# Reading a nanobody interface on a DUF4363 protein

The surface covered here is a largely helical face of a DUF4363 domain-containing protein from a Pyrinomonadaceae bacterium, together with a neighbouring loop and the end of the chain. Every structure and every effect on binding comes from computer prediction, with nothing measured.

Target sequence: MKKLLLPIALLSCLAFAGCSKDAEIESFITEFETVTQTMTSKIESGDAEGAKKVFDEKKESLKASWDGIKGARGFQVSEESKKKLMASVTKNVTALSGAVMKGAMKGGNANDMKSLLKEYQDIFKM

Starting nanobody: QVQLVESGGGLVQAEGSLRLSCLVSGDILSLARMGWYRQAPGKQREFVARISTDGDTKYADSVRGRFTISKDNSKKTLYLQMGSLQPEDTAVYYCRLEFFDVYWGQGTQVTVSS

This is the structural model for those sequences.
Amino acid sequence: MKKLLLPIALLSCLAFAGCSKDAEIESFITEFETVTQTMTSKIESGDAEGAKKVFDEKKESLKASWDGIKGARGFQVSEESKKKLMASVTKNVTALSGAVMKGAMKGGNANDMKSLLKEYQDIFKM
Amino acid sequence: QVQLVESGGGLVQAEGSLRLSCLVSGDILSLARMGWYRQAPGKQREFVARISTDGDTKYADSVRGRFTISKDNSKKTLYLQMGSLQPEDTAVYYCRLEFFDVYWGQGTQVTVSS
């Protein structure tokens, strides 16, 4: 009886595996916002090394999560999830870029901050 | 929300030049594949030019050598420099952004008089 839960769970996974990428998009948004907002806060406080450490710890996880959703087909993704993803990316990348530009204009670590921003943007490249 | 605002259209004589601009909201221009499309009266919307995130460009045969696509990430602006304009270039020109999804501007009218 309890081993039938394995077949039921497998059937549920098969049914859900072809239905929706919305959950994966929400998971990406959660991790992406946490990482990006933490990096932005550290750069704004003058902690460029801390921002790089946060990114380095999370970049492979972020890239894997992005790779899982970037090829999503229209039937796999709701319009609400698409709008939420685009709003999140636009807002948070703009904030990070702005913090990097402010920090670079104040002098110290300018090249390191610009290099970090480029590595960060490369997550979205194919 | 991603917003694209085209400008720079207008009336120009044949053999003239025009530069179109597309202002992109937020700092997403550097992450996106960008392009220009056009639609003449009674015709389907057609590809004009595109520029990849890495700066690689592609052009429709009908505009190659006359049009140049470029972008300035610091100004959040995509450009189309149009030279040697002909009446056949008369169309509404649309900015297109591709990043996860596809977004279009409202278009800007270009009219080339003979």

Residues are numbered sequentially along each chain, without an antibody numbering scheme. Initially, the binder's CDR3 loop sets Phe99 and Phe100 against a greasy patch around target Trp66, Leu85 and Met86. CDR1 reaches target Thr94, Ser97 and Gln121, while Asp54 in CDR2 pairs with target Lys125. Every swap is made in the binder, on the best design so far, called the incumbent.

## 1. Phe100Glu and Tyr103Met

What follows from these two CDR3 swaps? A large predicted loss, with no reliable placement on the target. Phe100 had nestled among target Ile25, Trp66, Val77 and Leu85, and Tyr103 against target Met86. Burying a charge in that greasy pocket is probably costly, though either swap could contribute.

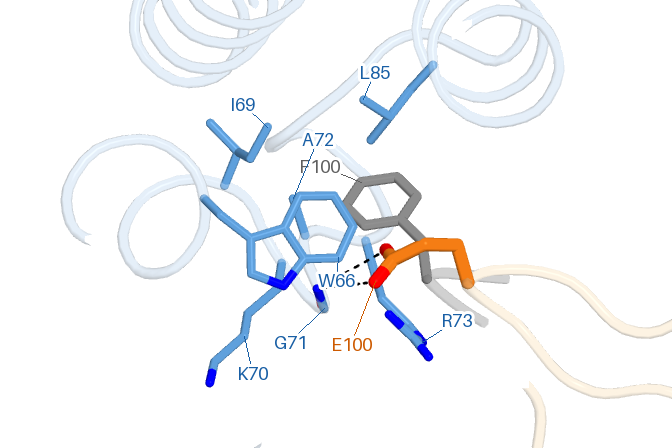
Phe100Glu near target Trp66, Ile69 and Leu85, with the old side chain gray, the new one orange and target residues blue. Throughout, dashed lines are the polar contacts of just the one model drawn; the discussion ignores those that don't recur across predictions.

## 2. Thr53Trp and Phe100Thr

How does this pair fare? It scores far below the incumbent and finds no settled pose. Thr53 in CDR2 only grazed target Lys125, whereas Phe100 filled a pocket. Threonine is probably too small to replace that ring, and the bulky tryptophan may add trouble.

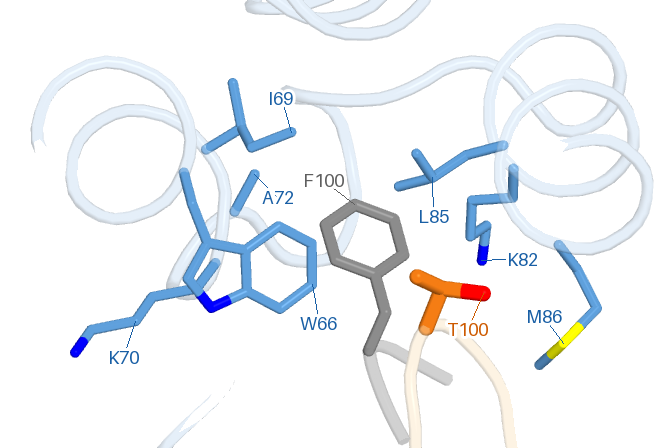
Phe100Thr near target Trp66, Lys82 and Leu85.

## 3. Gly26Asp and Asp101Gly

What if CDR1 gains an aspartate and CDR3 gives one up? Computed binding is essentially unchanged. Asp26 rests on target Thr90, and Gly101 removes a negative charge near target Glu79. However, binder Asp27 loses its backbone hydrogen bond to target Thr94, so the effects may cancel.

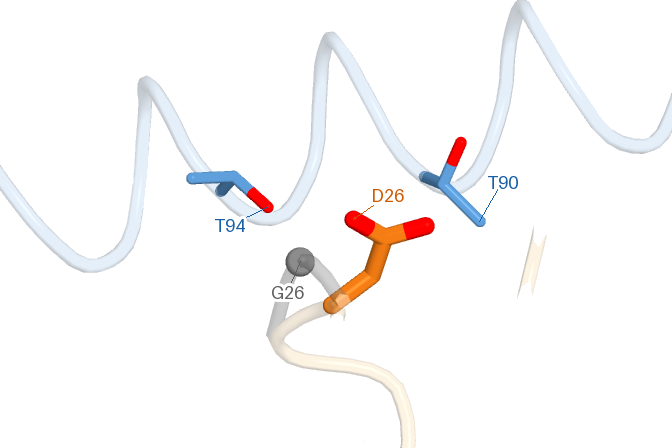
Gly26Asp beside target Thr90 and Thr94.

## 4. Asp27Ser, Ser30Leu and Thr53Ile

How do these CDR1 and CDR2 swaps perform? They underperform in silico, and the binder shifts. Ile53 lies against target Phe124 and Lys125, but the hydrogen bonds from Asp27 to target Thr94 and Ser97, and from Ser30 to target Gln121, vanish. The new packing apparently cannot compensate.

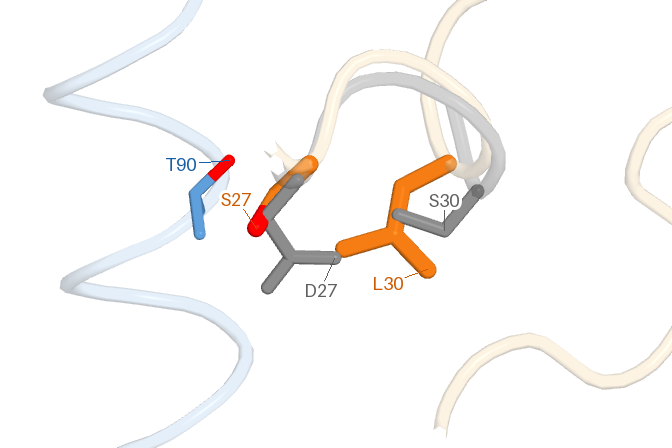
Asp27Ser and Ser30Leu with target Thr90, the old binder overlaid on the new pose.

## 5. Gly26Lys, Phe99Ile and Phe100Tyr

What does this trio do? Computed binding goes down. Tyr100 forms hydrogen bonds with target Ala72 and Arg73, but Ile99 misses target Val89 and Phe124, which the ring had reached. Lys26 merely brushes target Thr90, and binder Asp27 loses its hold. No single swap can be blamed.

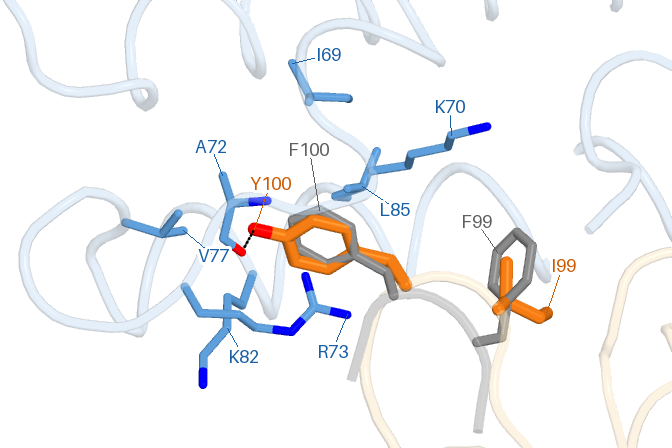
Phe100Tyr and Phe99Ile near target Ala72, Arg73 and Leu85.

## 6. Leu31Ile and Arg33Thr

How does CDR1 take these swaps? The variant is predicted to bind worse. The pose moves, carrying residue 31 from target Val93 and Gln121 toward Trp66 and Val89. Thr33 just reaches target Met126, where arginine had no lasting contact. Binder Asp27 loses its hydrogen bonds, a possible cause.

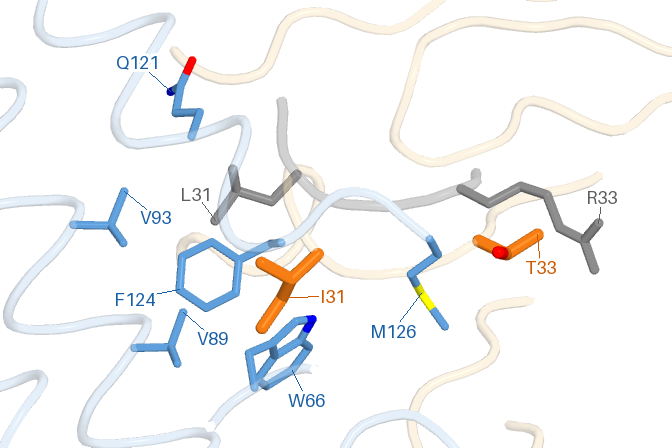
Leu31Ile and Arg33Thr near target Val89, Phe124 and Met126.

## 7. Asp27Glu and Phe99Gly

What comes of lengthening one side chain and removing another? A large predicted loss, without a dependable pose. Glycine abandons the ring's contacts with target Trp66, Met86, Val89 and Phe124 and may loosen CDR3. Glutamate may also overshoot target Ser97.

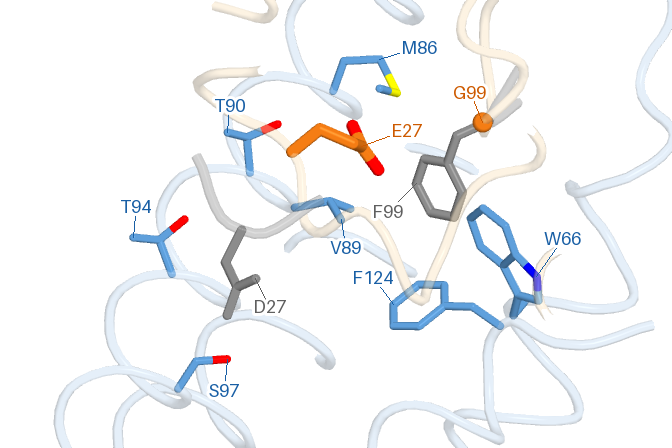
Asp27Glu and Phe99Gly near target Trp66, Thr94 and Ser97, the variant overlaid on the earlier pose.

## 8. Asp27His, Leu31Tyr and Phe100Met

Where does this combination land? Far below the incumbent in silico, with its placement uncertain. All three positions had engaged the target. Histidine may not reproduce Asp27's hydrogen bonds, tyrosine may crowd target Val93 and Phe124, and methionine lacks a flat ring for the pocket.

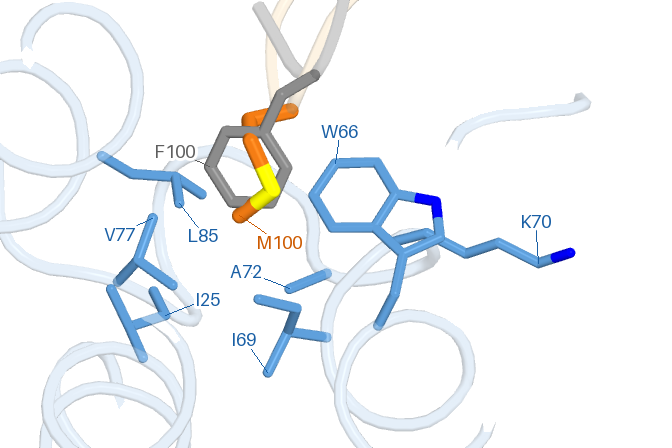
Phe100Met near target Ile25, Trp66 and Leu85.

## 9. Thr53His and Tyr103Arg

What do these swaps yield? A predicted loss. His53 gains a hydrogen bond to target Asp122, but binder Asp54 now sits near that same negative charge. Arg103 gives up the tyrosine's contact with target Met86, and binder Asp27 lets go. These costs seem to outweigh the new bond.

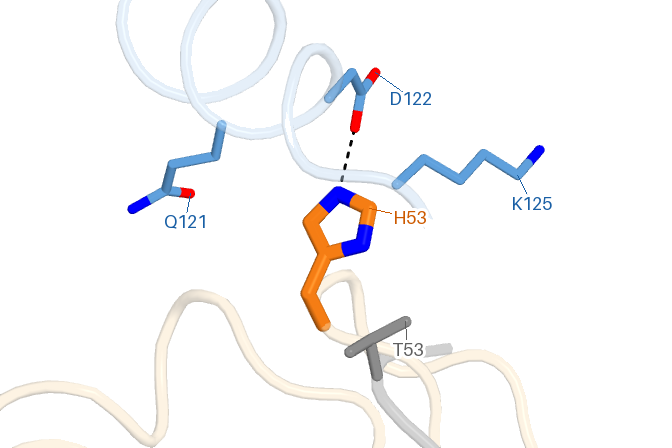
Thr53His beside target Gln121, Asp122 and Lys125.

## 10. Ile28Leu, Leu31Ile and Phe100Tyr

How does this set compare? It outperforms in silico and becomes the incumbent, carrying all three swaps forward. In CDR1, Leu28 settles onto target Thr90, while Ile31 retains target Gln121 and Phe124. Tyr100 hydrogen-bonds to the backbone of target Ala72 and, through its own backbone, to target Arg73.

Tyrosine plausibly suits a greasy pocket with a polar rim. Yet Tyr100 and Ile31 each appeared in a losing variant, where Asp27 lost its bonds, so context seems to matter.

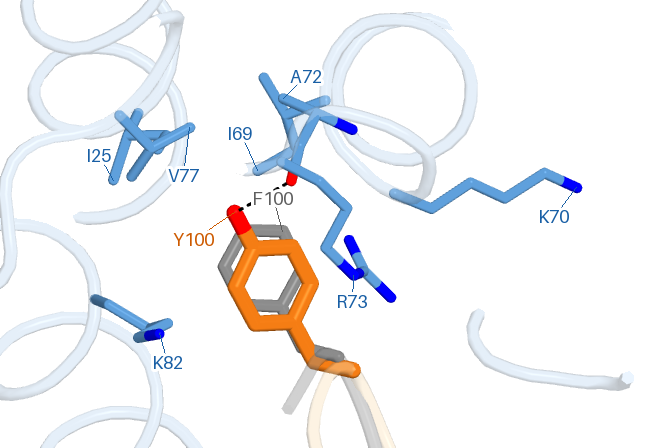
Phe100Tyr near target Lys70, Ala72 and Arg73.

## 11. Phe99Trp and Tyr100Phe

What happens when both CDR3 rings change? Computed binding falls sharply. Trp99 lies against target Lys82, Leu85 and Met86, away from Trp66 and Phe124. Phe100 trades the tyrosine's hydrogen bonds for a backbone bond to target Gly74, and binder Asp27 detaches. Since phenylalanine served at 100 originally, oversized tryptophan is the likelier cause.

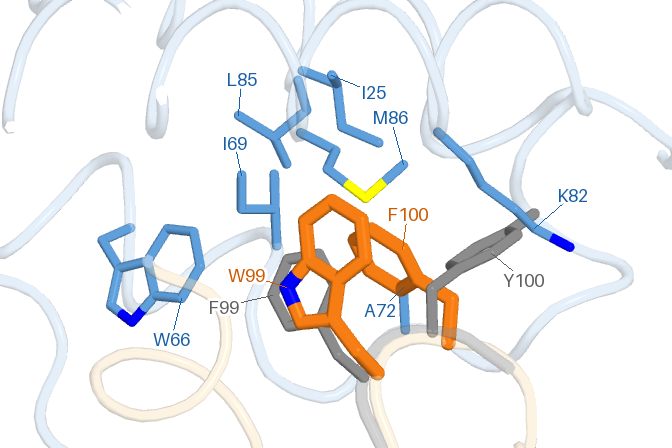
Tyr100Phe and Phe99Trp near target Trp66, Lys82 and Leu85, the old binder overlaid on the new pose.

## 12. Asp54Ser and Phe99Val

What is the effect of two smaller side chains? The variant scores level with the incumbent. Ser54 gives up the salt bridge to target Lys125, and Val99 keeps only target Trp66 and Met86. The contacts do not explain this tolerance, but neither old side chain appears indispensable here.

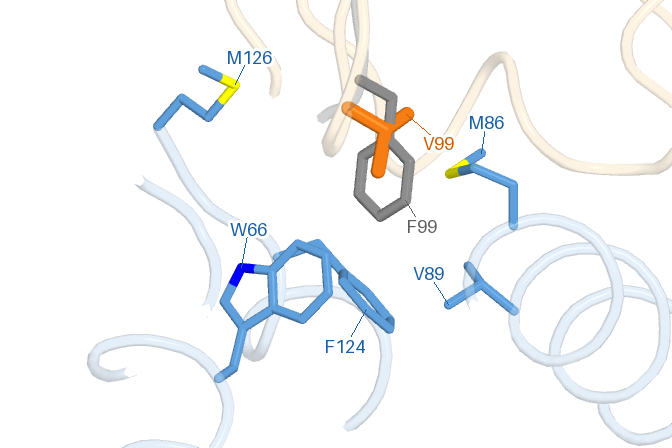
Phe99Val near target Trp66, Met86 and Val89.

## 13. Ile31Phe, Phe99Leu and Tyr100Met

How do three hydrophobic replacements fare? They are predicted to bind much worse. Phe31 adds target Val93 and Tyr120, and Leu99 retains most of the ring's neighbours. Met100, however, touches just target Val77 and Leu85, without the hydrogen bonds, and binder Asp27 loses its bond to target Ser97. Greasiness alone seems insufficient at 100.

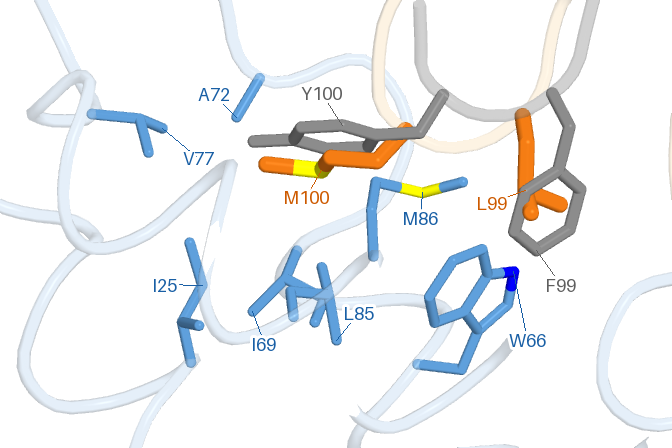
Tyr100Met and Phe99Leu near target Trp66, Val77 and Leu85.

## 14. Ile31Thr and Arg33Phe

What does this CDR1 pair bring? A large predicted loss, and no consistent docking. Threonine puts a smaller, polar group where Ile31 met target Gln121 and Phe124. Arg33 had no stable partner, but a rigid ring there might crowd the target's chain end.

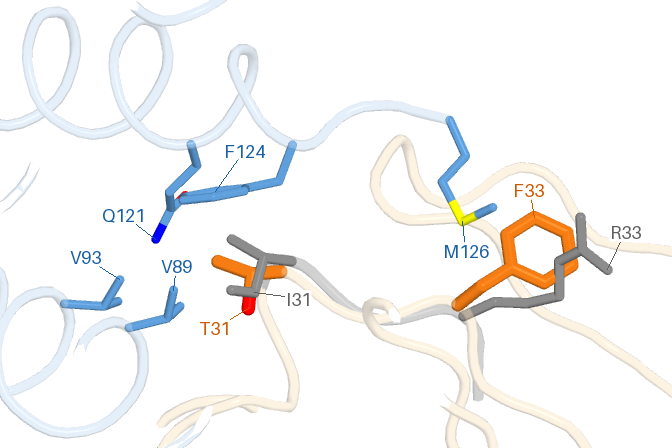
Ile31Thr and Arg33Phe near target Gln121, Phe124 and Met126.

## 15. Arg33Thr and Phe99Tyr

What if both positions acquire a hydroxyl? Computed binding goes up, and both swaps pass into the new incumbent. Tyr99 keeps the ring's packing, adds target Met126 and hydrogen-bonds to the backbone of target Phe124. Thr33 and the backbone of binder Ile31 both bond to the backbone of target Met126.

Together they appear to fasten the target's chain end. The credit is shared, and Thr33 made no such bond in variant 6.

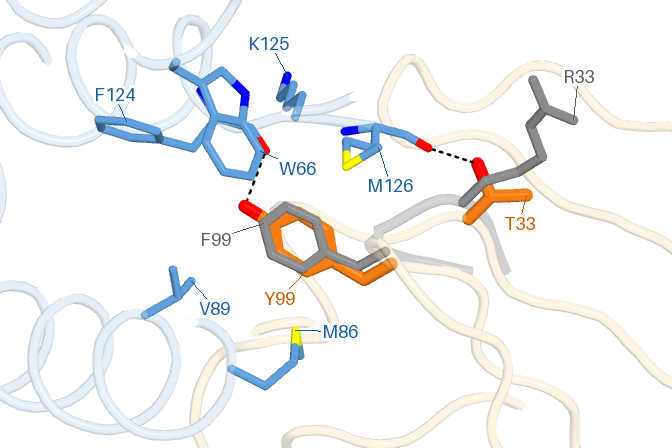
Phe99Tyr and Arg33Thr near target Phe124, Lys125 and Met126.

## 16. Thr53Ser, Tyr99Gln and Tyr100Asp

How do these polar swaps perform? They underperform severely in silico, leaving no trustworthy pose. Both rings that covered the target's greasy patch are gone, and Thr53 had rested on target Lys125. Glutamine and aspartate can hydrogen-bond but probably cannot replace that packing.

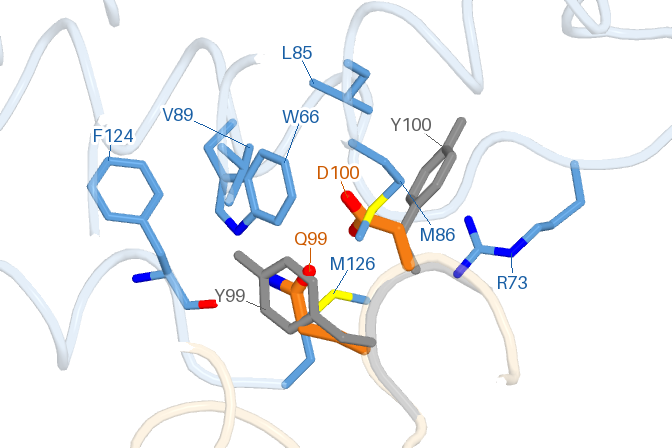
Tyr100Asp and Tyr99Gln near target Trp66, Leu85 and Phe124, the variant overlaid on the earlier pose.

## 17. Leu29Ile and Glu98Asp

What do two conservative swaps produce? A predicted gain, so both join the incumbent. Residue 29 in CDR1 stays off the target, and residue 98 in CDR3 still only skims target Met126. Binder Ile31 regains target Phe124. Subtle loop reshaping is possible, but the contacts offer little explanation.

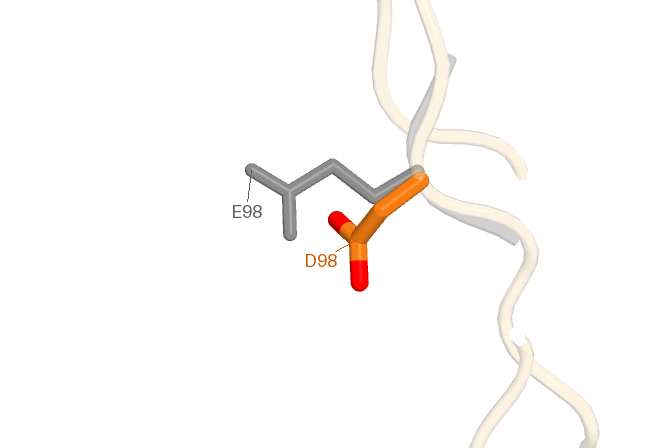
Glu98Asp, with no target residue near enough to draw.

## 18. Ile31Leu, Asp54Thr and Asp101Tyr

How does this trio compare? It scores far below the incumbent and cannot be placed reliably. Ile31 had bonded to target Met126, while Asp54 and Asp101 formed salt bridges with target Lys125 and Lys82. Each aspartate was removed earlier with little net effect, so the combination or the bulky tyrosine may be responsible.

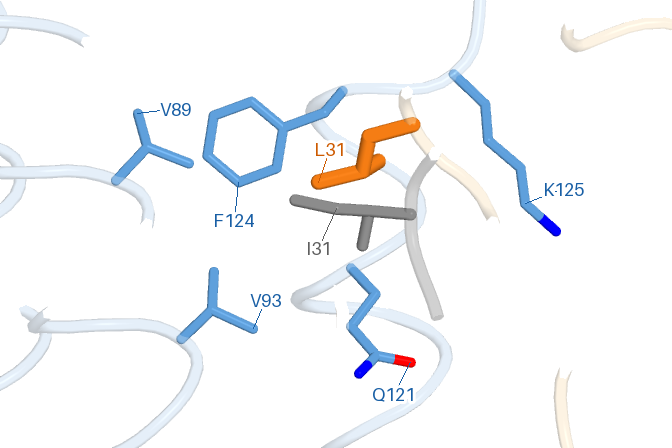
Ile31Leu near target Val93, Gln121 and Phe124.

## 19. Ile31Leu and Tyr99Phe

What follows from restoring two starting residues? The variant is predicted to bind worse. Most hydrophobic packing survives, but the hydrogen bonds from binder residues 31, 33 and 99 to the backbone of target Phe124 and Met126 disappear. This supports the idea that holding the chain end matters.

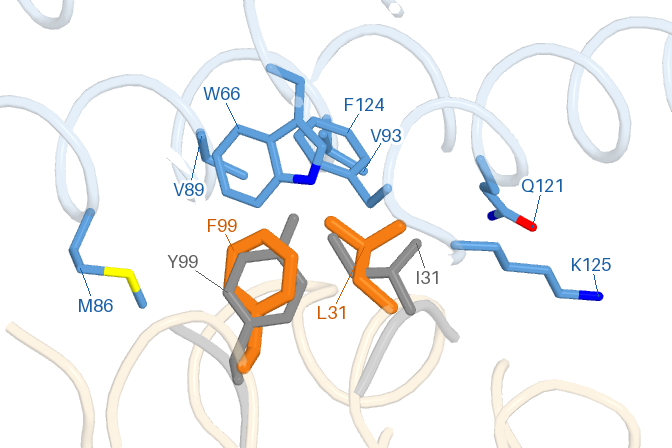
Tyr99Phe and Ile31Leu near target Trp66, Phe124 and Lys125.

## The resulting design

The best design overall is variant 17, which carries Ile28Leu, Leu29Ile, Leu31Ile, Arg33Thr, Glu98Asp, Phe99Tyr and Phe100Tyr. It is predicted to bind far better than the start, with a confidently modelled interface.

Final nanobody: QVQLVESGGGLVQAEGSLRLSCLVSGDLISIATMGWYRQAPGKQREFVARISTDGDTKYADSVRGRFTISKDNSKKTLYLQMGSLQPEDTAVYYCRLDYYDVYWGQGTQVTVSS

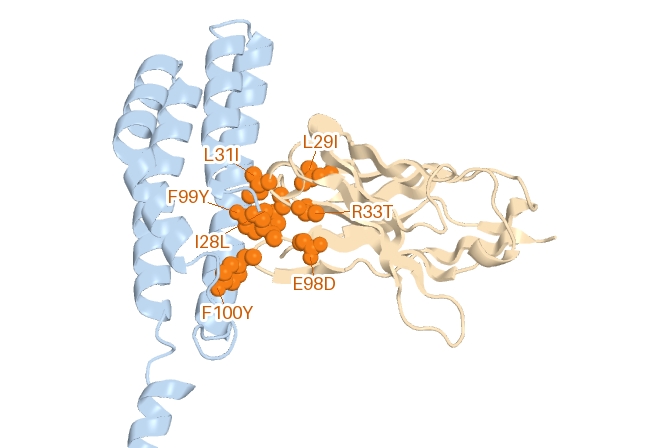
The final complex, with the target pale blue, the binder pale orange and side chains that differ from the start as orange spheres.

## What this target wants

The predictions favor tyrosines at binder positions 99 and 100, covering the hydrophobic patch around target Trp66, Leu85 and Met86 while bonding to the backbone at its edges. Position 100 appears to need a ring. Position 99 is more forgiving and tolerates valine.

In CDR1, they favor Asp27 against target Thr94 and Ser97, a medium-sized aliphatic residue such as isoleucine at 31, and a small hydrogen-bonding threonine at 33 facing target Met126. Binder Leu28, Thr53 and Tyr103 supply peripheral packing, while the salt bridges from Asp54 and Asp101 seem secondary.

The computed losses argue against acidic or other non-aromatic residues at 100, glycine or tryptophan at 99, rings at 31, and new contacts that come at the expense of Asp27's hold. Because the swaps always came in groups, each preference remains an inference.